User: The target is a nuclear transport factor 2 family protein from Bacteroidota.

Target sequence: MATNTHLLKKISEEFAKGNLEFSRDYLADDVKWSILGNDTIIGKEQVLEVSKMLQLQSFPVITIKNVVSEGDFVIVESTGEAKTKNGKPYNQTYCDVFWFNNENLQEITTYLDTVLIKEALADS

Starting nanobody, numbered sequentially along the chain: QVQLQESGGGLVQAGGSLRLSCAASGTIGSILIAGWYRQAPGKEREFVATINSGGSTKYADSVKGRFTISRDNAKNTVYLQMNSLKPEDTAVYYCAVLLSGGTYKAYWGQGTQVTVSS

Predicted complex (target, then binder):
């Protein structure tokens, strides 16, 4: 028990909500981010740039549902609501698994409905 | 490797127009998201405009109504039409793309200078 659990939860929640300014100082330089259906994104700069590009595209407003932690892991379950440009609902559910080395965020795995996000980015 | 080639910058008088192009070449998947950013001397790089693969766009408030981002999927090219240019639009303009071809990767162009004289 060496790590501030409240801090780890905060880092995880802010990343899941897209608050890059809060999370950036805790990303390991060699952080890995795996989004289901894609190969791993490697490196702090790539993670920040990809996240920023996704946010700018009017992606869903994120609501945190549950946050649980065990050891160096935090899991954040969340939902996002938006509409496509055709006015159709886009309702995504996320599960993000965060693994920490002390206070450094080393690995992020995001689980989501890959069909929904692929269609939303293509159809818009 | 993926390469982004920007073009269309230059010197223009206030009130004038320029059209920037960003052509992506190399081993490419699809362009999921493309955008334009700019950096004026002594300032941080700022967002200008973005477009996704479905054509949905978003703009910085400072350029709304004057700039239009568009894309030509057949040519893997992204454009920025800049109208009613002002001296404060002077900056190096950068193209950025998020590609999908098995992984998400962000790529940046080298930048093109836009100078708007009064």

Reply: All structures and binding effects here are computed, and none has been tested by experiment.

User: What does A106V do in the nanobody's CDR3?

Reply: The predicted effect is neutral. Like alanine, valine makes a backbone hydrogen bond to target Q46, and it adds packing against target E49, V50 and M53. Elsewhere, binder N52 gains a backbone hydrogen bond to target Q57, while binder T103 loses contact with target D39. The starting design remains the running best.

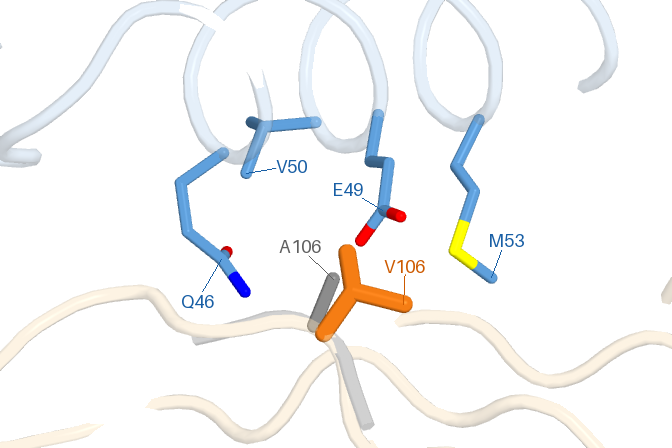
A106V, with the old side chain in gray, the new one in orange, and target Q46, E49, V50 and M53 in blue. In every panel, a dashed line is a polar contact in that particular model; the text counts only contacts that most of the models share.

User: What about N52Y+Y104D, in CDR2 and CDR3?

Reply: That is a large predicted loss, so the variant is dropped. Binder N52 hydrogen-bonds to target Q57 and S124, and binder Y104 rests against target I35, N38 and I41. With both replaced, the nanobody cannot be placed reliably. Lost hydrogen bonds or a charge beside two isoleucines could be responsible.

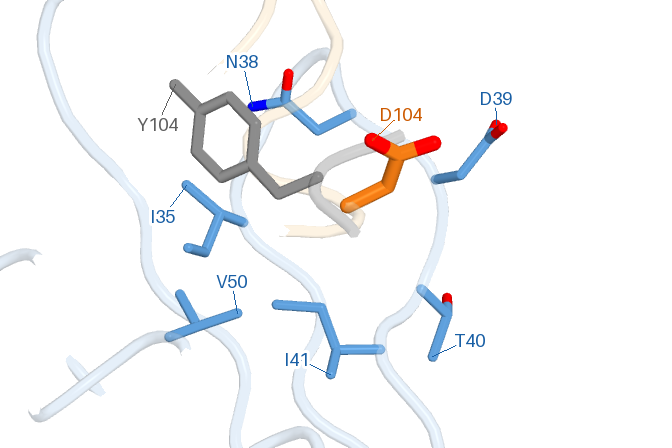
Y104D with target I35, N38, D39, T40, I41 and V50.

User: How does A96Y+S100T fare in CDR3?

Reply: It is expected neither to help nor to hurt. Tyrosine reaches target M53, which alanine only grazes, while threonine stays as marginal to target N38 as serine is. The added packing brings no evident benefit, and neither mutation is kept.

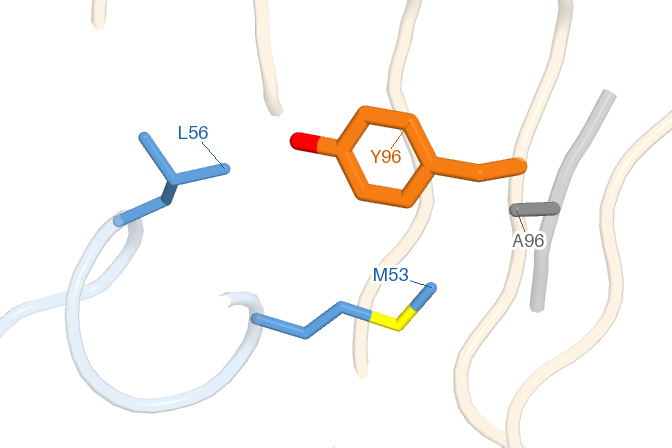
A96Y with target M53 and L56.

User: And V97T, in the same loop?

Reply: By the model, this variant is about as likely to bind as the running best, which stays. Threonine swaps a methyl group for a hydroxyl within a similar shape. Both residues merely brush target M53, so the interface probably depends little on the difference.

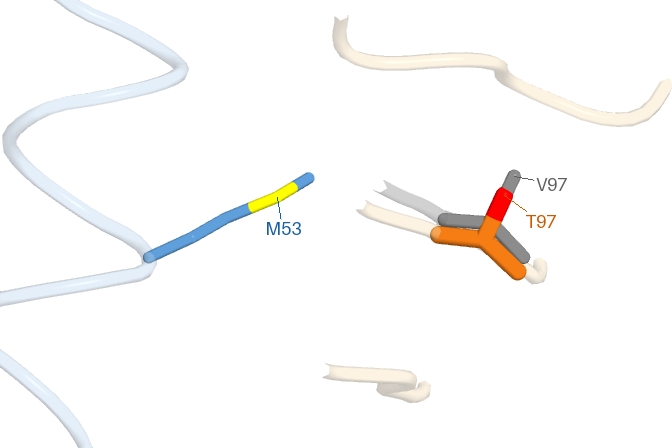
V97T with target M53.

User: What happens with L98F+Y104K, both in CDR3?

Reply: The pair is computed to be strongly unfavorable and is discarded. Binder L98 lies against target V50 and M53, and binder Y104 against target I35, N38 and I41, but the variant has no dependable bound arrangement. Phenylalanine may crowd its site, or lysine may suit the isoleucines poorly; the two effects cannot be separated.

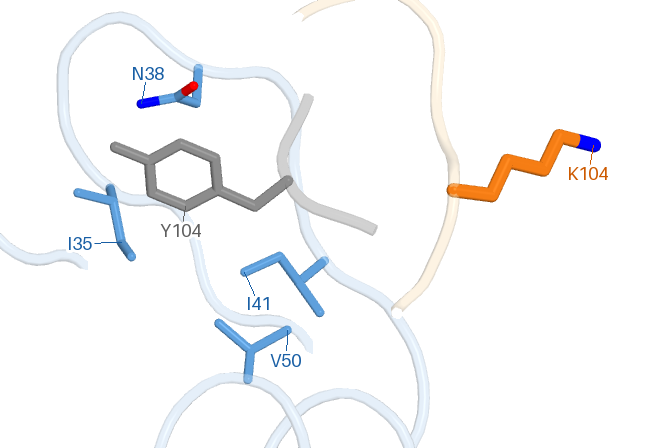
Y104K, with the variant laid onto the earlier design's pose, beside target I35, N38, I41 and V50.

User: How about I51V+K105Y, in CDR2 and CDR3?

Reply: There is no appreciable predicted gain or loss. Binder position 51 hardly reaches target Q57 with either side chain. Tyrosine at 105 settles against target Q46, which lysine only skims, but this is not enough to displace the running best.

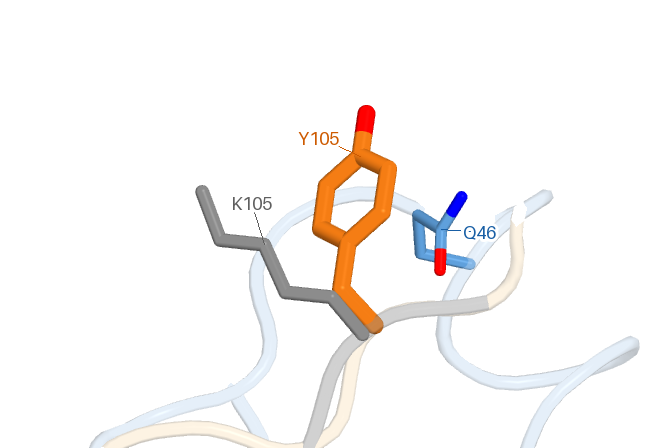
K105Y with target Q46.

User: What does T103K do in CDR3?

Reply: It is computed to be neutral and is not kept. Threonine leans on target D39, whereas lysine scarcely meets it, and binder S53 loses its hydrogen bond to the backbone of target L121. Placing a positive charge near an aspartate does not guarantee a salt bridge.

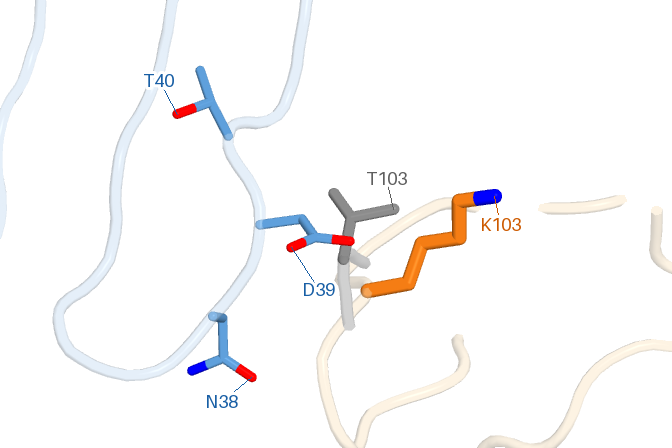
T103K with target N38, D39 and T40.

User: And I33Y, in CDR1?

Reply: This mutation is expected to hurt, so isoleucine stays. Binder I33 nestles against M53, L54 and Q57 on a target helix, and with tyrosine the binding geometry becomes uncertain. A plausible reading is that this largely nonpolar spot fits a compact aliphatic side chain better than a long ring with a polar tip.

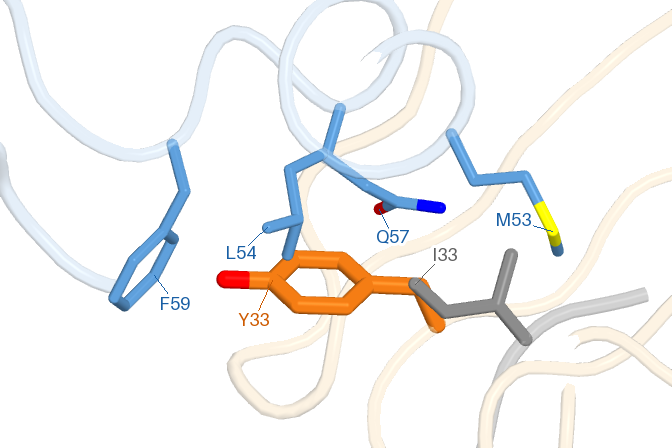
I33Y with target M53, L54, Q57 and F59.

User: What about Y104L, in CDR3?

Reply: It gives a large predicted gain and becomes the running best. Where tyrosine contacts target I35, N38 and I41, leucine contacts target D39, I41 and V50, and its backbone hydrogen-bonds to that of target T40. Binder G101 gains a backbone hydrogen bond to target D39, and binder G102 changes how its backbone bonds to that residue. Binder T103 loses its packing on target D39, and binder S53 one hydrogen bond to target L121. The smaller hydrophobic side chain may let CDR3 lie closer along the target loop.

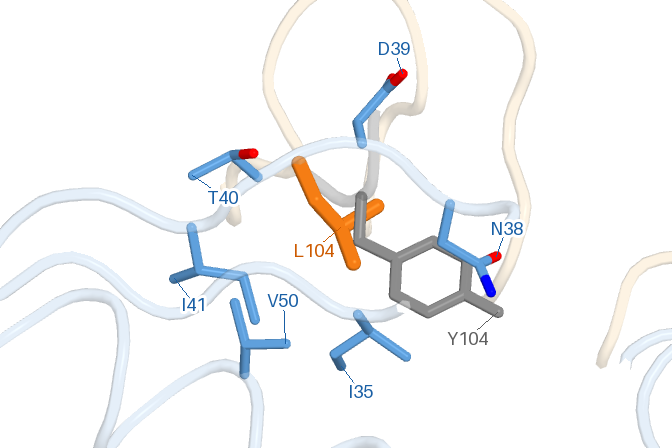
Y104L with target I35, N38, D39, T40, I41 and V50.

User: On that background, what does L32R+A106V do in CDR1 and CDR3?

Reply: The predicted effect is positive, and both mutations join Y104L. Binder L32 has no consistent contact on this background, whereas arginine hydrogen-bonds to target N38. Valine keeps the backbone bond to target Q46 and again adds packing on target E49, V50 and M53. Binder K105 also comes to rest on target Q46. A106V alone is neutral in the starting design, but the background differs here, so neither mutation can take sole credit.

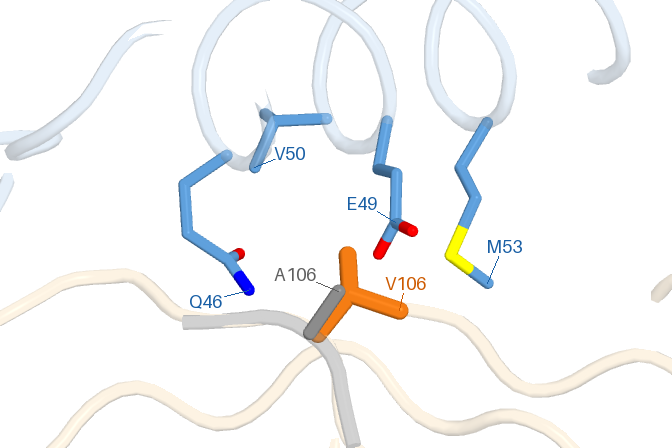
A106V with target Q46, E49, V50 and M53.

User: How does G101N+K105R fare in CDR3?

Reply: The variant is more likely to bind, by the model, and becomes the running best. Asparagine retains glycine's backbone hydrogen bond to target D39, and arginine lies against target Q46 as lysine does, with the same charge. Binder T103 loses a contact with target I42. These contacts do not explain the improvement.

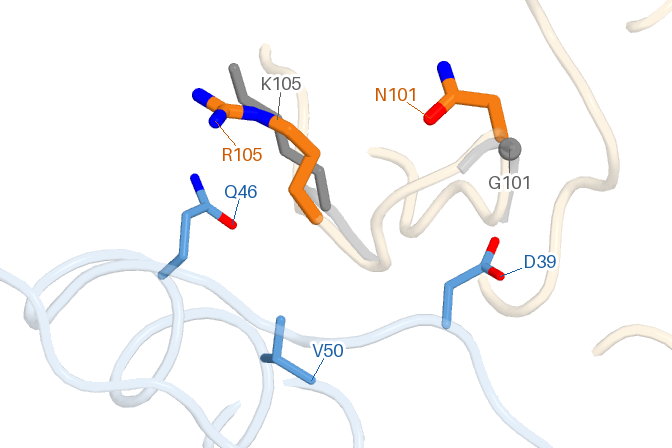
G101N+K105R with target D39, Q46 and V50.

User: What about G102L, in the same loop?

Reply: It is expected to hurt badly, so glycine stays. Leucine finds packing against target N38 and T114 but gives up glycine's backbone hydrogen bond to target D39. Binder N101 also loses its bond to target D39, binder R32 its bond to target N38, and binder T50 its contact with target L56. Glycine probably permits a backbone shape or close approach that a bulky side chain prevents.

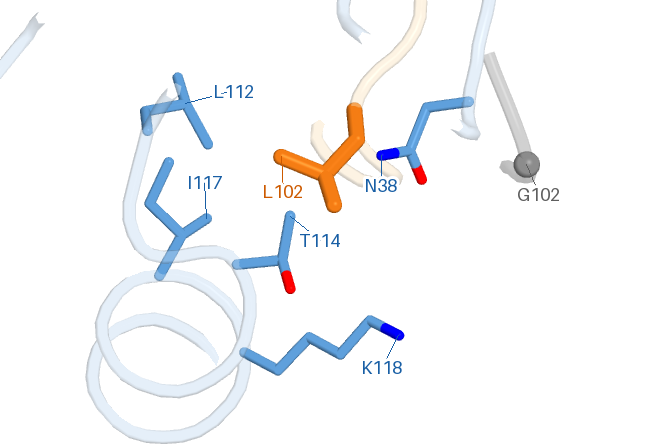
G102L, with the old binder laid onto the new pose, beside target N38, L112, T114, I117 and K118.

User: And the combination G102L+L104I?

Reply: The predicted effect is strongly negative, and the running best is unchanged. Binder L102 only grazes target D39 and T40, and the backbone bonds from binder positions 101 and 102 to target D39 disappear, as does the contact of binder T50 with target L56. Isoleucine keeps the contacts of binder L104 and adds target V50, which leucine no longer engages in the running best. G102L alone gives a large predicted loss, so it could account for this one.

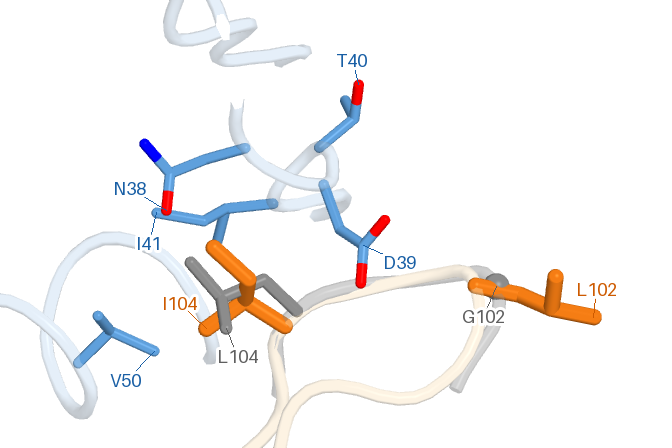
G102L+L104I with target N38, D39, T40, I41 and V50.

User: What happens with N101F+L104A?

Reply: This variant is computed to be unfavorable and is set aside. Phenylalanine preserves the backbone bond to target D39. Alanine still contacts target D39 and pairs with the backbone of target T40, but no longer reaches target I41. Binder S100 also trades its hydrogen bond to target D39 for simple packing. Losing the hydrophobic contact is a plausible cost, although N101F may contribute.

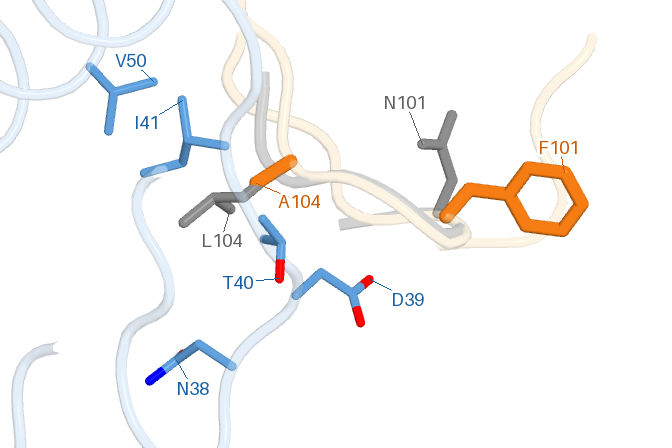
N101F+L104A with target N38, D39, T40, I41 and V50.

User: How about S56E+L104V, in CDR2 and CDR3?

Reply: By the model, it is much less likely to bind, and neither mutation is kept. Binder position 56 stays at the fringe of target Q57. Valine retains leucine's contacts and adds target V50, but binder N101 loses its backbone bond to target D39. Valine branches close to the backbone and may shift the loop, or glutamate's charge may be costly; the contacts alone do not explain so large a drop.

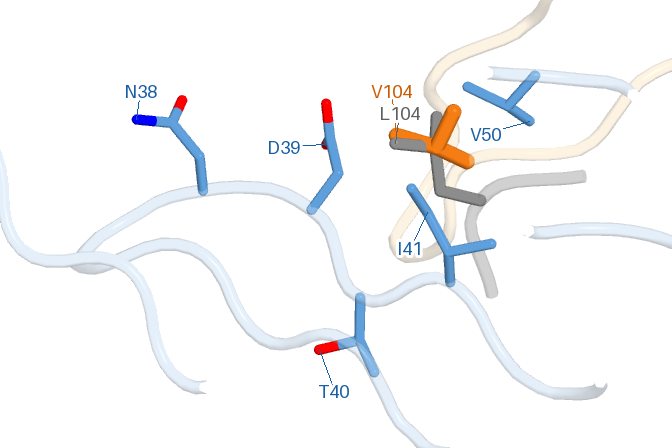
L104V with target N38, D39, T40, I41 and V50.

User: What does G35L+L98E do, in CDR1 and CDR3?

Reply: The result is a large predicted loss, so the running best stands. Binder G35 makes only slight contact with target M53, while binder L98 sits against target V50 and M53. No trustworthy placement emerges for the variant. Glutamate would bring a charge onto a hydrophobic patch, and leucine may not fit where glycine does, so either could be the cause.

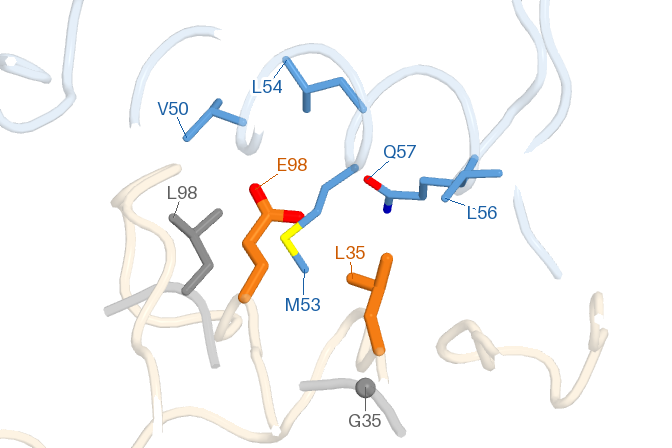
G35L+L98E with target V50, M53, L54, L56 and Q57.

User: And T50S+L104I, in CDR2 and CDR3?

Reply: The predicted effect is negative, and the variant is not adopted. Serine keeps threonine's hydrogen bond to target Q57 but, lacking the methyl group, no longer packs against target L56 and Q57. Isoleucine again keeps leucine's contacts and adds target V50. Around target Q57, binder N52 and K58 lose hydrogen bonds, while binder S56 gains a backbone bond and K58 gains packing. Binder L98 also reaches target L54. The new contacts apparently do not compensate, though neither mutation is isolated.

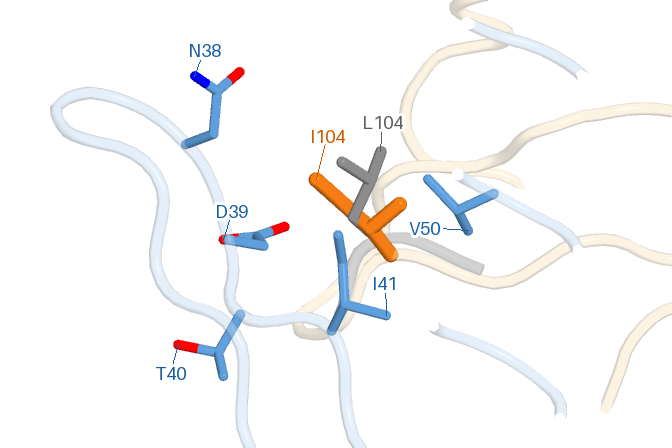
L104I with target N38, D39, T40, I41 and V50.

User: Which design is best overall?

Reply: It is L32R+G101N+Y104L+K105R+A106V, a large predicted gain over the start, with a confidently modeled interface.

Final sequence: QVQLQESGGGLVQAGGSLRLSCAASGTIGSIRIAGWYRQAPGKEREFVATINSGGSTKYADSVKGRFTISRDNAKNTVYLQMNSLKPEDTAVYYCAVLLSNGTLRVYWGQGTQVTVSS

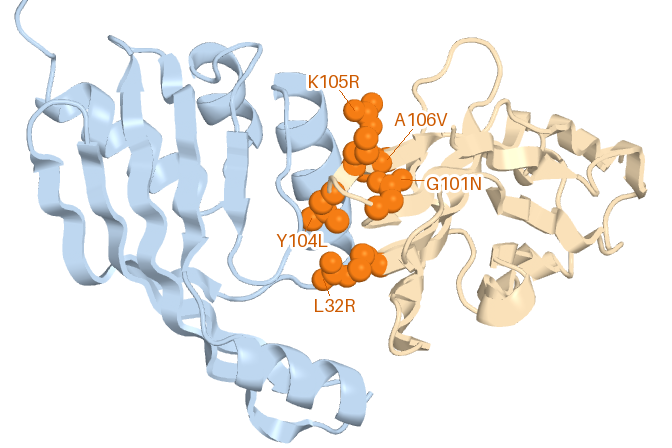
The final complex, with the target in pale blue, the binder in pale orange and side chains that differ from the start as orange spheres.

User: What does this target want from a binder?

Reply: The predictions favor engaging two neighboring surfaces. Along the target loop from N38 to I41, they favor leucine at binder position 104, touching target I41 and pairing with the backbone of target T40. Glycine at binder position 102 joins S100 and N101 in hydrogen-bonding to target D39, and binder R32 reaches target N38.

On the target's helical surface, they favor aliphatic side chains, with binder I33, L98 and V106 surrounding target M53. The aromatic binder framework residues Y37 and F47 cover target L56, the polar binder residues T50, N52 and K58 hydrogen-bond to target Q57, and binder R105 and V106 engage target Q46.

The predictions argue against leucine at binder position 102 and tyrosine at 33. Less certainly, because the evidence comes from paired mutations, they argue against replacing binder T50, N52 or L98, and against charged, very small or beta-branched residues at 104. Extra packing alone often brings no predicted gain, and every variant that loses backbone hydrogen bonding from CDR3 to target D39 is expected to bind much less well.